Tuning a minibinder against a replicative helicase loader/inhibitor

The target is the replicative helicase loader/inhibitor from Priestia.

Target sequence: MKKIEVIDLLDHLSRIYLGRFKPDERTLDAWYFHLASEKKDEIFNNLKAYVAINKFPPVVSDLLSNQSNLRYFDFDKNFSSGGLDNESKD

Starting minibinder: QEDAFHLIRIALLRIVRENDNLSDDQVDRIIEIGSGVYDEALRQDASPEEFIRRMERAIRRILA

The two are predicted to dock like this:
Amino acid sequence: MKKIEVIDLLDHLSRIYLGRFKPDERTLDAWYFHLASEKKDEIFNNLKAYVAINKFPPVVSDLLSNQSNLRYFDFDKNFSSGGLDNESKD
Amino acid sequence: QEDAFHLIRIALLRIVRENDNLSDDQVDRIIEIGSGVYDEALRQDASPEEFIRRMERAIRRILA
């Protein structure tokens, strides 16, 4: 992703999560470090899916394209014990 | 500051609507210059609108 595209992503999140997500230049630097190699369309699609069901702002790993729970849709066999976050996050 | 980054972001997104070919180096330079423009506007007690106008002029000069 280009840096301007990451800025647009952070702007979307600040508008969606009013007062709960306030990105600054350090936020941009940290998110760009992880998103620079990603494809814009994939990240914005993951954004749409995340914000539809989550009350709290994402961390960058929630939007990464290689999240297994977004692609494979593991059912009860990858049984989460209620306390585990995403297993594929960095 | 949070406020400076927010105002720089607004100016950047306005320019993106006019020109969708900003390189990462251009964005980095705009953020660097924007921090200086913000500090000067704050010292002069300039309005947020005046800061945005100064930022838009600075961005267009970088892109020219």

All structures and binding effects here are computed, and only experiments could confirm them.

The first mutant is Val16→Ala/Ser35→Arg. Val16, in the binder's first helix, rests against target Ile4, while Ser35, in the second, has no steady partner. Predicted recognition of the target improves over the starting design, and this mutant becomes the baseline. Ala16 still meets Ile4, and Arg35 forms a salt bridge with target Glu25. The new charge pair is a plausible cause, though the two substitutions cannot be separated.

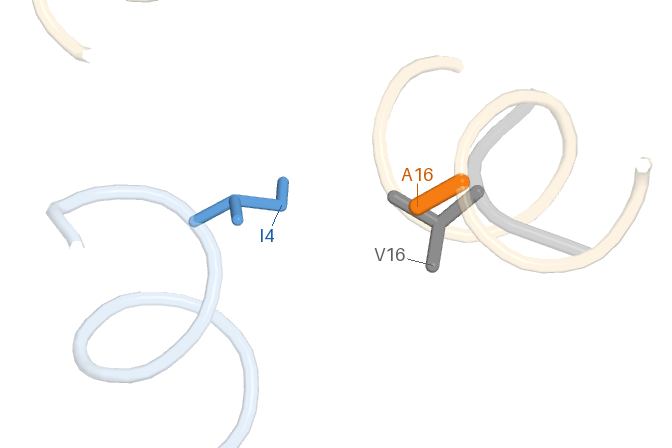
Val16→Ala beside target Ile4, with the old side chain gray, the new one orange and target residues blue. These views use one predicted model apiece and draw its polar contacts as dashes; the text follows the consensus of the predictions, so the two can differ.

Next is Glu2→Asp/Ala16→Pro/Asp24→Glu. Binder Glu2 has no steady contact and Ala16 touches target Ile4. Binder Asp24, in the second helix, lies against target Lys3 and Tyr32, hydrogen bonding to the lysine's backbone and to the tyrosine. Against the baseline, predicted binding is judged far worse. No reliable complex emerges. Proline may strain the helix, and the longer glutamate may misalign the hydrogen bonds.

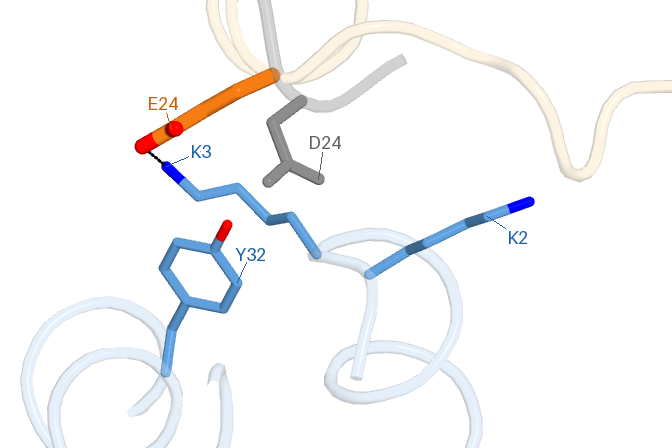
Asp24→Glu near target Lys2, Lys3 and Tyr32.

In Phe5→Glu/Arg35→Glu, the binder gives up a first-helix ring that covers target Pro23, Asp24, Glu25 and Leu28, and the arginine paired with Glu25. The pair is worth a look because it is predicted to impair binding severely. Both glutamates sit near target acids, and binder Arg9 loses its salt bridge to target Asp11. Repulsion and lost packing probably outweigh a new hydrogen bond from Glu5 to the Glu25 backbone.

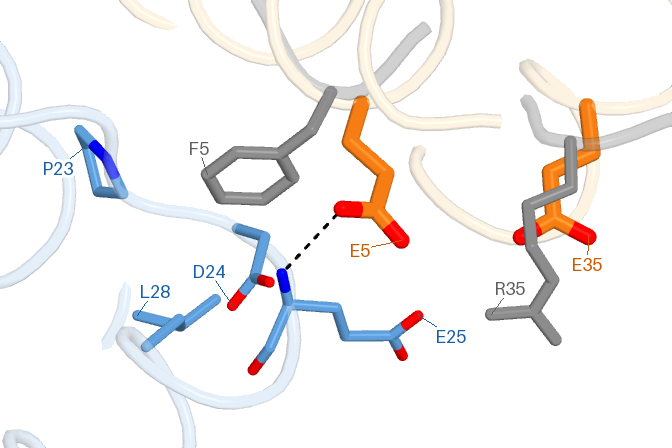
Phe5→Glu/Arg35→Glu with target Pro23, Asp24, Glu25 and Leu28.

Glu2→Asp/Leu12→Arg/Leu22→Tyr changes the unengaged Glu2, the first-helix Leu12 on target Ile4, and the loop residue Leu22, which grazes target Lys2 and Ile4. It leaves a much weaker predicted binder, with no trustworthy placement on the target. One likely problem is a charge where leucine supplies a nonpolar contact.

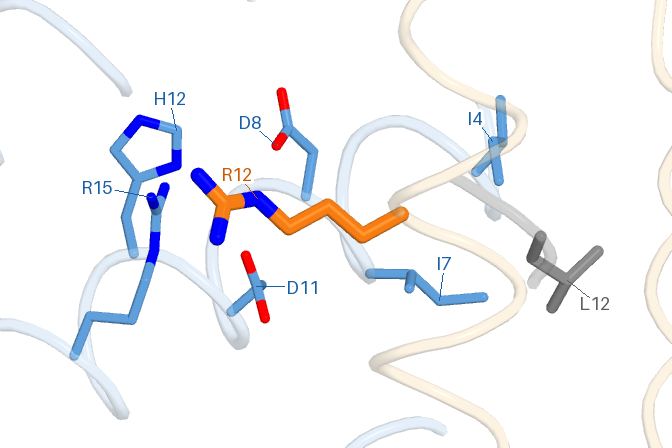
Leu12→Arg, overlaid on the baseline pose, near target Ile4, Ile7, Asp8 and Asp11.

Glu2→Ala/Asp24→Pro/Ile31→Asn alters Glu2 again, along with the aspartate bonded to target Lys3 and Tyr32 and a second-helix isoleucine lying on target Glu25. The computed call is far worse. The binding geometry is uncertain, but proline cannot make aspartate's side-chain hydrogen bonds, and asparagine offers less nonpolar surface than isoleucine. Either could matter.

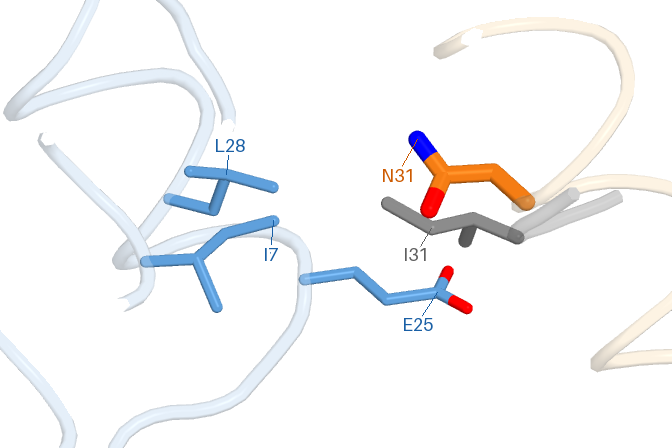
Ile31→Asn, overlaid on the baseline pose, near target Ile7, Glu25 and Leu28.

Consider Leu13→Met/Asn21→Ile/Arg35→Ala. First-helix Leu13 spans target Ile7, Asp8 and Asp11, loop residue Asn21 brushes target Lys2, and Arg35 pairs with target Glu25. This binder underperforms the baseline in the prediction. Met13 keeps only Asp8, Ile21 still brushes Lys2, and Ala35 has no steady partner. Reduced packing and the missing salt bridge may both contribute.

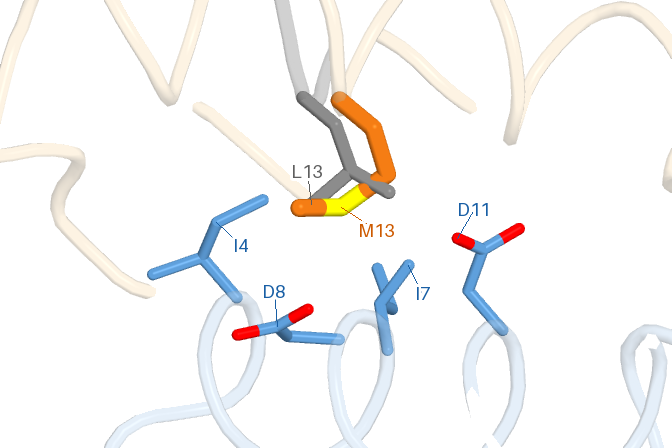
Leu13→Met beside target Ile4, Ile7, Asp8 and Asp11.

Phe5→Gln/Arg9→Tyr/Val27→Pro replaces the ring on the target's Pro23 patch, the first-helix arginine on target Ile7 and Asp11, and a valine on target Lys3 and Ile4. Predicted recognition is far poorer than in the baseline, and the binder finds no convincing position. Losing the ring's packing and putting proline in the second helix are both plausible causes.

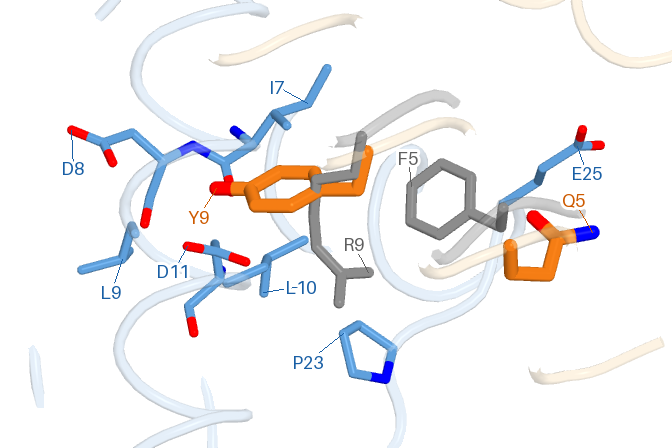
Phe5→Gln/Arg9→Tyr, overlaid on the baseline pose, with target Ile7, Asp11, Pro23 and Glu25.

Leu13→Lys/Ile31→Trp exchanges the leucine on target Ile7, Asp8 and Asp11 and the isoleucine on target Glu25. Its computed binding is judged far worse than the baseline's, and its contacts cannot be assigned. Lysine might seem suited to the nearby acids, but it may pack less well than leucine, and tryptophan may be too bulky.

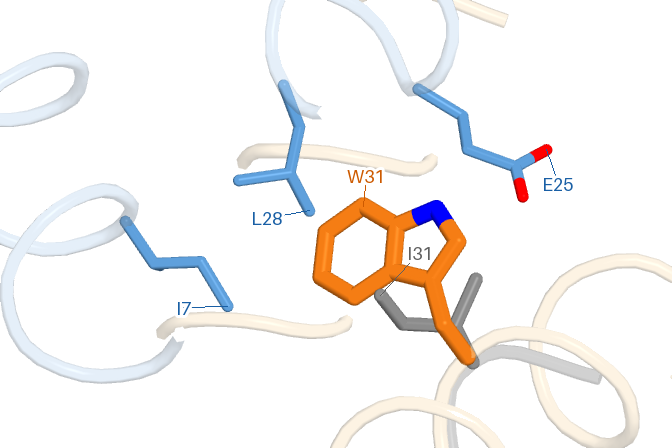
Ile31→Trp near target Ile7, Glu25 and Leu28.

Phe5→Tyr/Leu12→Gln/Asp28→Asn alters the ring on the target's Pro23 patch, the leucine on target Ile4, and a second-helix aspartate salt-bridged to target Lys3. The combination is expected to impair binding greatly. No dependable arrangement is found, perhaps because two nonpolar contacts become more polar just as a charge pair is removed.

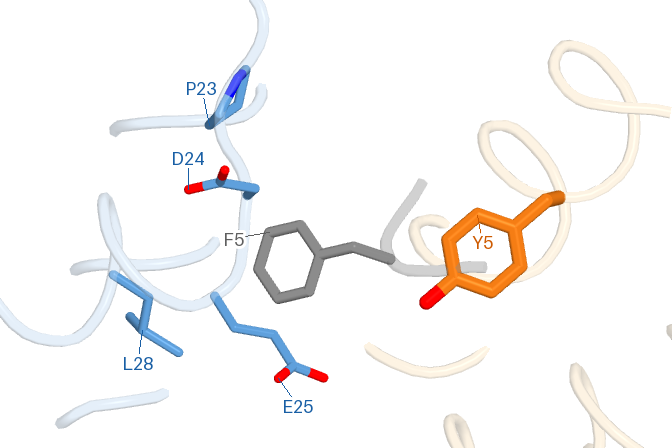
Phe5→Tyr, overlaid on the baseline pose, with target Pro23, Asp24, Glu25 and Leu28.

In Gln1→Ser/Ile15→Val/Leu22→Ile, neither Gln1 at the binder's tip nor Ile15 in its first helix has a steady contact, and Leu22 skims target Lys2 and Ile4. The result is a much stronger predicted binder and the new baseline. Ser1 just reaches target Asp24, Val15 stays unengaged, and Ile22 skims the same pair. These contacts do not explain so large a gain.

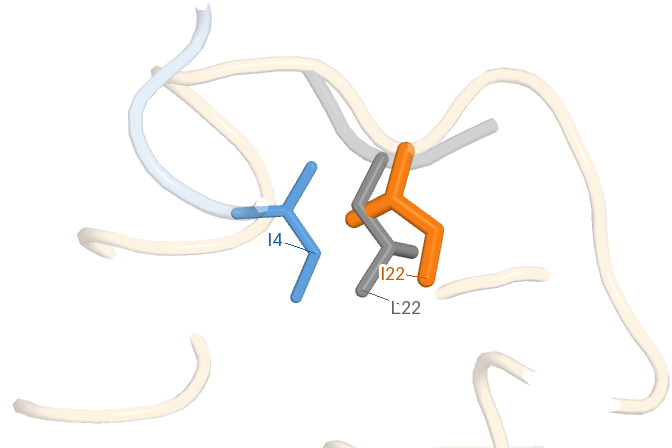
Leu22→Ile beside target Ile4.

Phe5→Tyr/Asp28→Glu/Arg35→Met changes the ring on the target's Pro23 patch and the residues salt-bridged to target Lys3 and Glu25. The predicted verdict is far worse. Tyr5 keeps the ring's partners and Glu28 keeps the Lys3 bridge, but Met35 hardly reaches Glu25, and binder Glu2 now approaches target Asp24. A lost attraction and a new repulsion may account for the drop, though the tyrosine could also contribute.

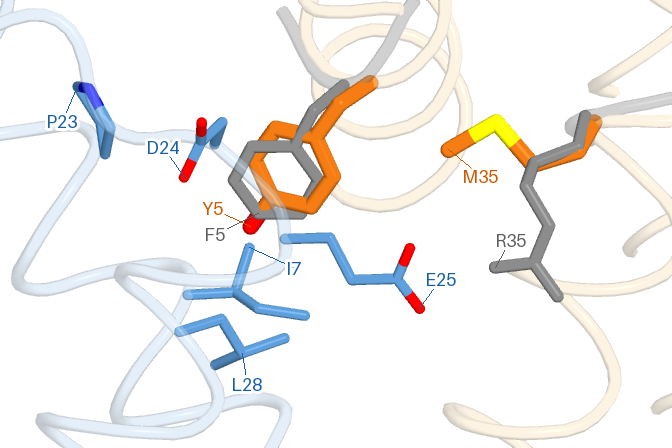
Phe5→Tyr/Arg35→Met with target Pro23, Asp24, Glu25 and Leu28.

Leu13→Asn/Asp24→Tyr/Ile31→Met replaces the leucine on target Ile7, Asp8 and Asp11, the aspartate bonded to target Lys3 and Tyr32, and the isoleucine on target Glu25. As modelled, this binder falls far short of the baseline and has no well-defined pose. Tyrosine may not fit the aspartate's compact site, and asparagine probably packs less well than leucine.

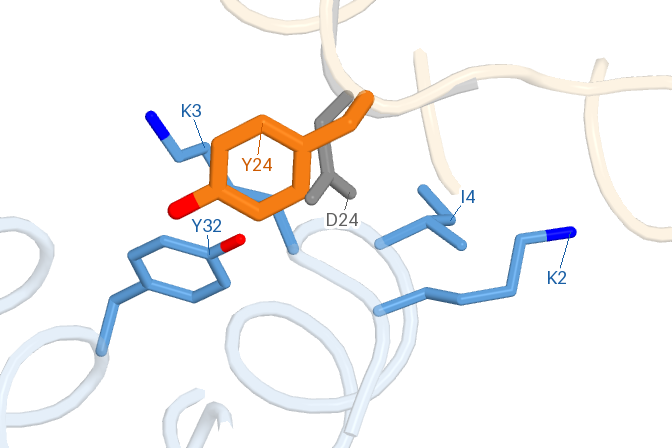
Asp24→Tyr, overlaid on the baseline pose, near target Lys3, Ile4 and Tyr32.

Phe5→Tyr/Arg9→Phe/Ala16→Met runs along the first helix, where Phe5 covers the target's Pro23 patch, Arg9 meets target Ile7 and Asp11, and Ala16 meets target Ile4. Predicted recognition is much poorer than in the baseline. Phe9 leaves Asp11 and lies on target Ile7, Pro23, Asp24 and Leu28. Tyr5 loses Pro23 and Leu28 while hydrogen bonding to target Glu25, and Met16 stays on Ile4. The two rings may be competing for one patch.

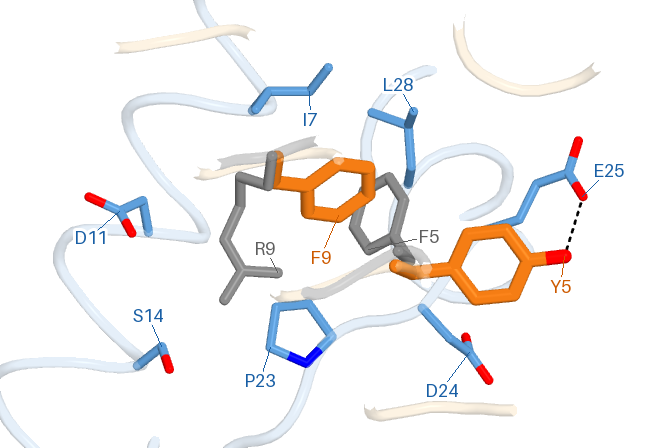
Phe5→Tyr/Arg9→Phe with target Ile7, Asp11, Pro23, Glu25 and Leu28.

Leu12→Ile/Ile22→Leu swaps isomers at the helix residue pressed against target Ile4 and the loop residue skimming target Lys2 and Ile4. Compared with the baseline, its modelled binding is judged far worse. Ile12 only grazes target Ile4 and Ile7, although the restored Leu22 settles onto Ile4. Since size and hydrophobicity hardly change, side-chain shape seems to matter at one or both sites.

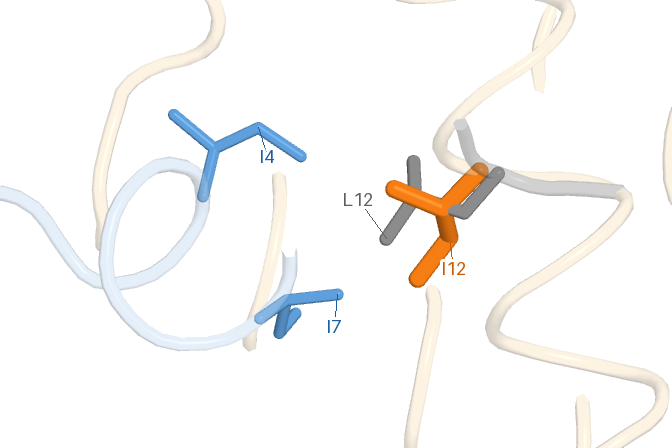
Leu12→Ile beside target Ile4 and Ile7.

Asp24→Trp/Val27→Leu/Arg35→Lys follows the second helix, where Asp24 bonds to target Lys3 and Tyr32, Val27 lies on target Lys3 and Ile4, and Arg35 pairs with target Glu25. The set is predicted to impair binding heavily, and no credible complex results. Lysine preserves the charge, so lost hydrogen bonds and crowding around Lys3 seem the likelier causes.

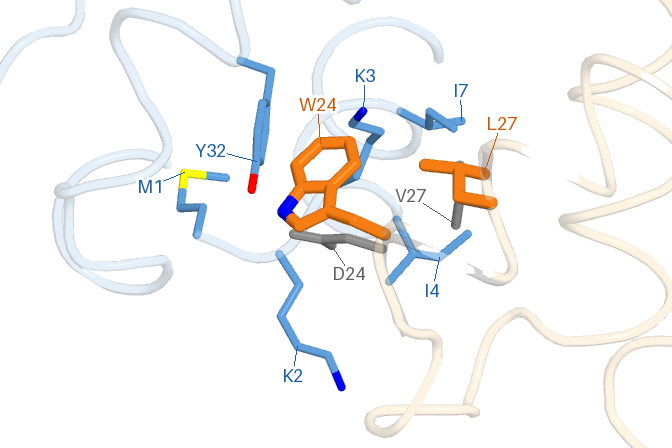
Asp24→Trp/Val27→Leu, overlaid on the baseline pose, near target Lys3, Ile4, Ile7 and Tyr32.

Now take Glu2→Met/Arg9→Thr/Asp25→Ala. In this baseline, first-helix Glu2 rests on target Lys22, Arg9 touches target Ile7 and salt-bridges to Asp11, and second-helix Asp25 has no steady partner. The substitutions leave a stronger predicted binder, which becomes the baseline. Met2 keeps Lys22, Thr9 touches Ile7 and Asp11 without a salt bridge, and Ala25 remains free. The contacts offer no clear explanation, though removing an acid near target Asp24 may help.

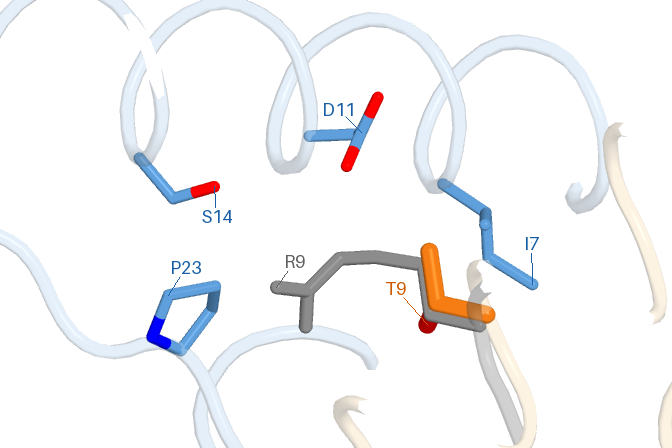
Arg9→Thr with target Ile7, Asp11, Ser14 and Pro23.

Met2→Tyr/Thr9→Arg/Glu18→Arg changes the methionine on target Lys22, the threonine on target Ile7 and Asp11, and an unengaged first-helix glutamate. The computed call is worse. Tyr2 stays on Lys22, Arg9 regains the Asp11 salt bridge, and Arg18 finds no steady partner. The cause is not evident, but an extra salt bridge does not guarantee a better prediction.

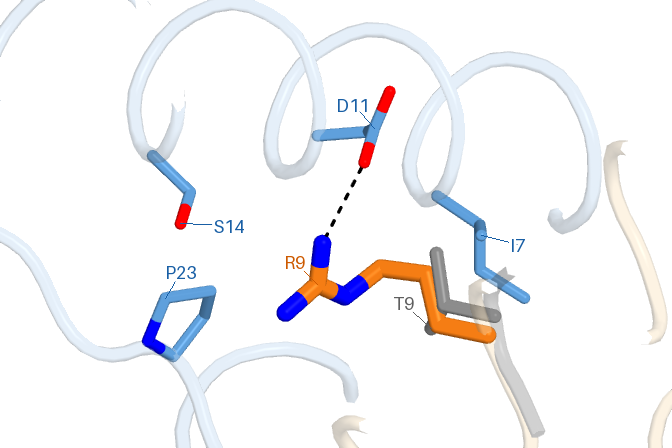
Thr9→Arg with target Ile7, Asp11, Ser14 and Pro23.

Thr9→Phe/Ala16→Phe/Asp24→Met replaces the threonine on target Ile7 and Asp11, the alanine on target Ile4, and the aspartate bonded to target Lys3 and Tyr32. This binder is predicted to underperform the baseline by a wide margin and cannot be placed with confidence. Added bulk and lost hydrogen bonds are reasonable suspects.

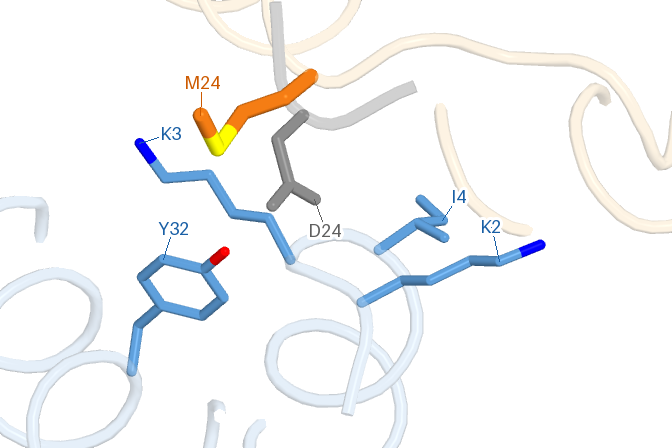
Asp24→Met near target Lys2, Lys3, Ile4 and Tyr32.

In Ile10→Phe/Ala16→Pro/Ile31→Val, first-helix Ile10 starts out brushing target Arg15, Ala16 touching target Ile4, and Ile31 lying on target Glu25. Predicted recognition is poorer than in the baseline. Phe10 and Val31 keep those contacts, but Pro16 leaves Ile4 and binder Thr9 loses target Asp11. Proline lacks the backbone hydrogen that a helix normally uses, so a disturbed first helix may be responsible.

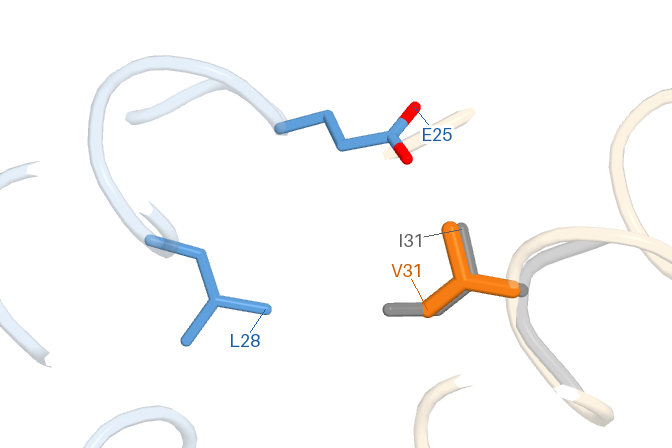
Ile31→Val beside target Glu25 and Leu28.

The best design overall carries Val16→Ala/Ser35→Arg, Gln1→Ser/Ile15→Val/Leu22→Ile and Glu2→Met/Arg9→Thr/Asp25→Ala. It is predicted to bind far better than the starting design, with a confidently modelled interface.

Its sequence is: SMDAFHLITIALLRVARENDNISDAQVDRIIEIGRGVYDEALRQDASPEEFIRRMERAIRRILA

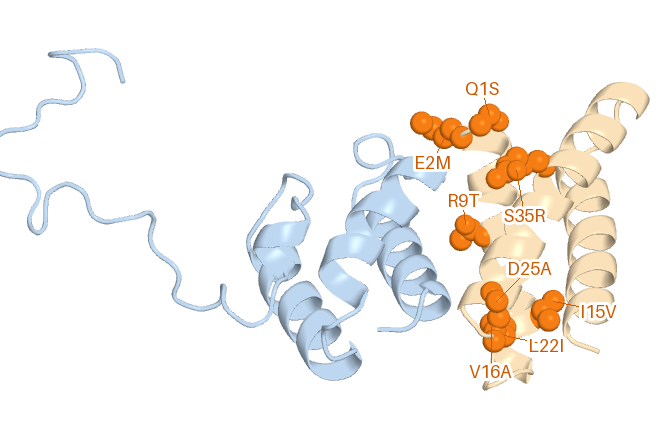
The whole final complex, with the target pale blue, the binder pale orange and side chains that differ from the start as orange spheres.

Because every mutant combines substitutions, preferences at single positions are inferences. On the binder's first helix, the predictions favor mostly nonpolar side chains of particular shapes: Phe5 over target Pro23, Asp24, Glu25 and Leu28, Leu12 and a small Ala16 on target Ile4, and Leu13 across target Ile7, Asp8 and Asp11. Met2 on target Lys22 and a compact Thr9 complete this face, with no need for a salt bridge to Asp11. In the loop, the best-ranked designs have Ile22.

On the second helix, the predictions favor polar partners matched to the target: Asp24 hydrogen bonding to target Tyr32 and the Lys3 backbone, an acid at position 28 for target Lys3, and Arg35 for target Glu25, with the modest aliphatic side chains of Val27 and Ile31 packed among them. They disfavor acids facing target Asp24 and Glu25, polar or charged replacements for the binder's Phe5, Leu12 and Leu13, aromatic rings at binder position 9, larger residues at positions 16 and 24, and proline in either helix.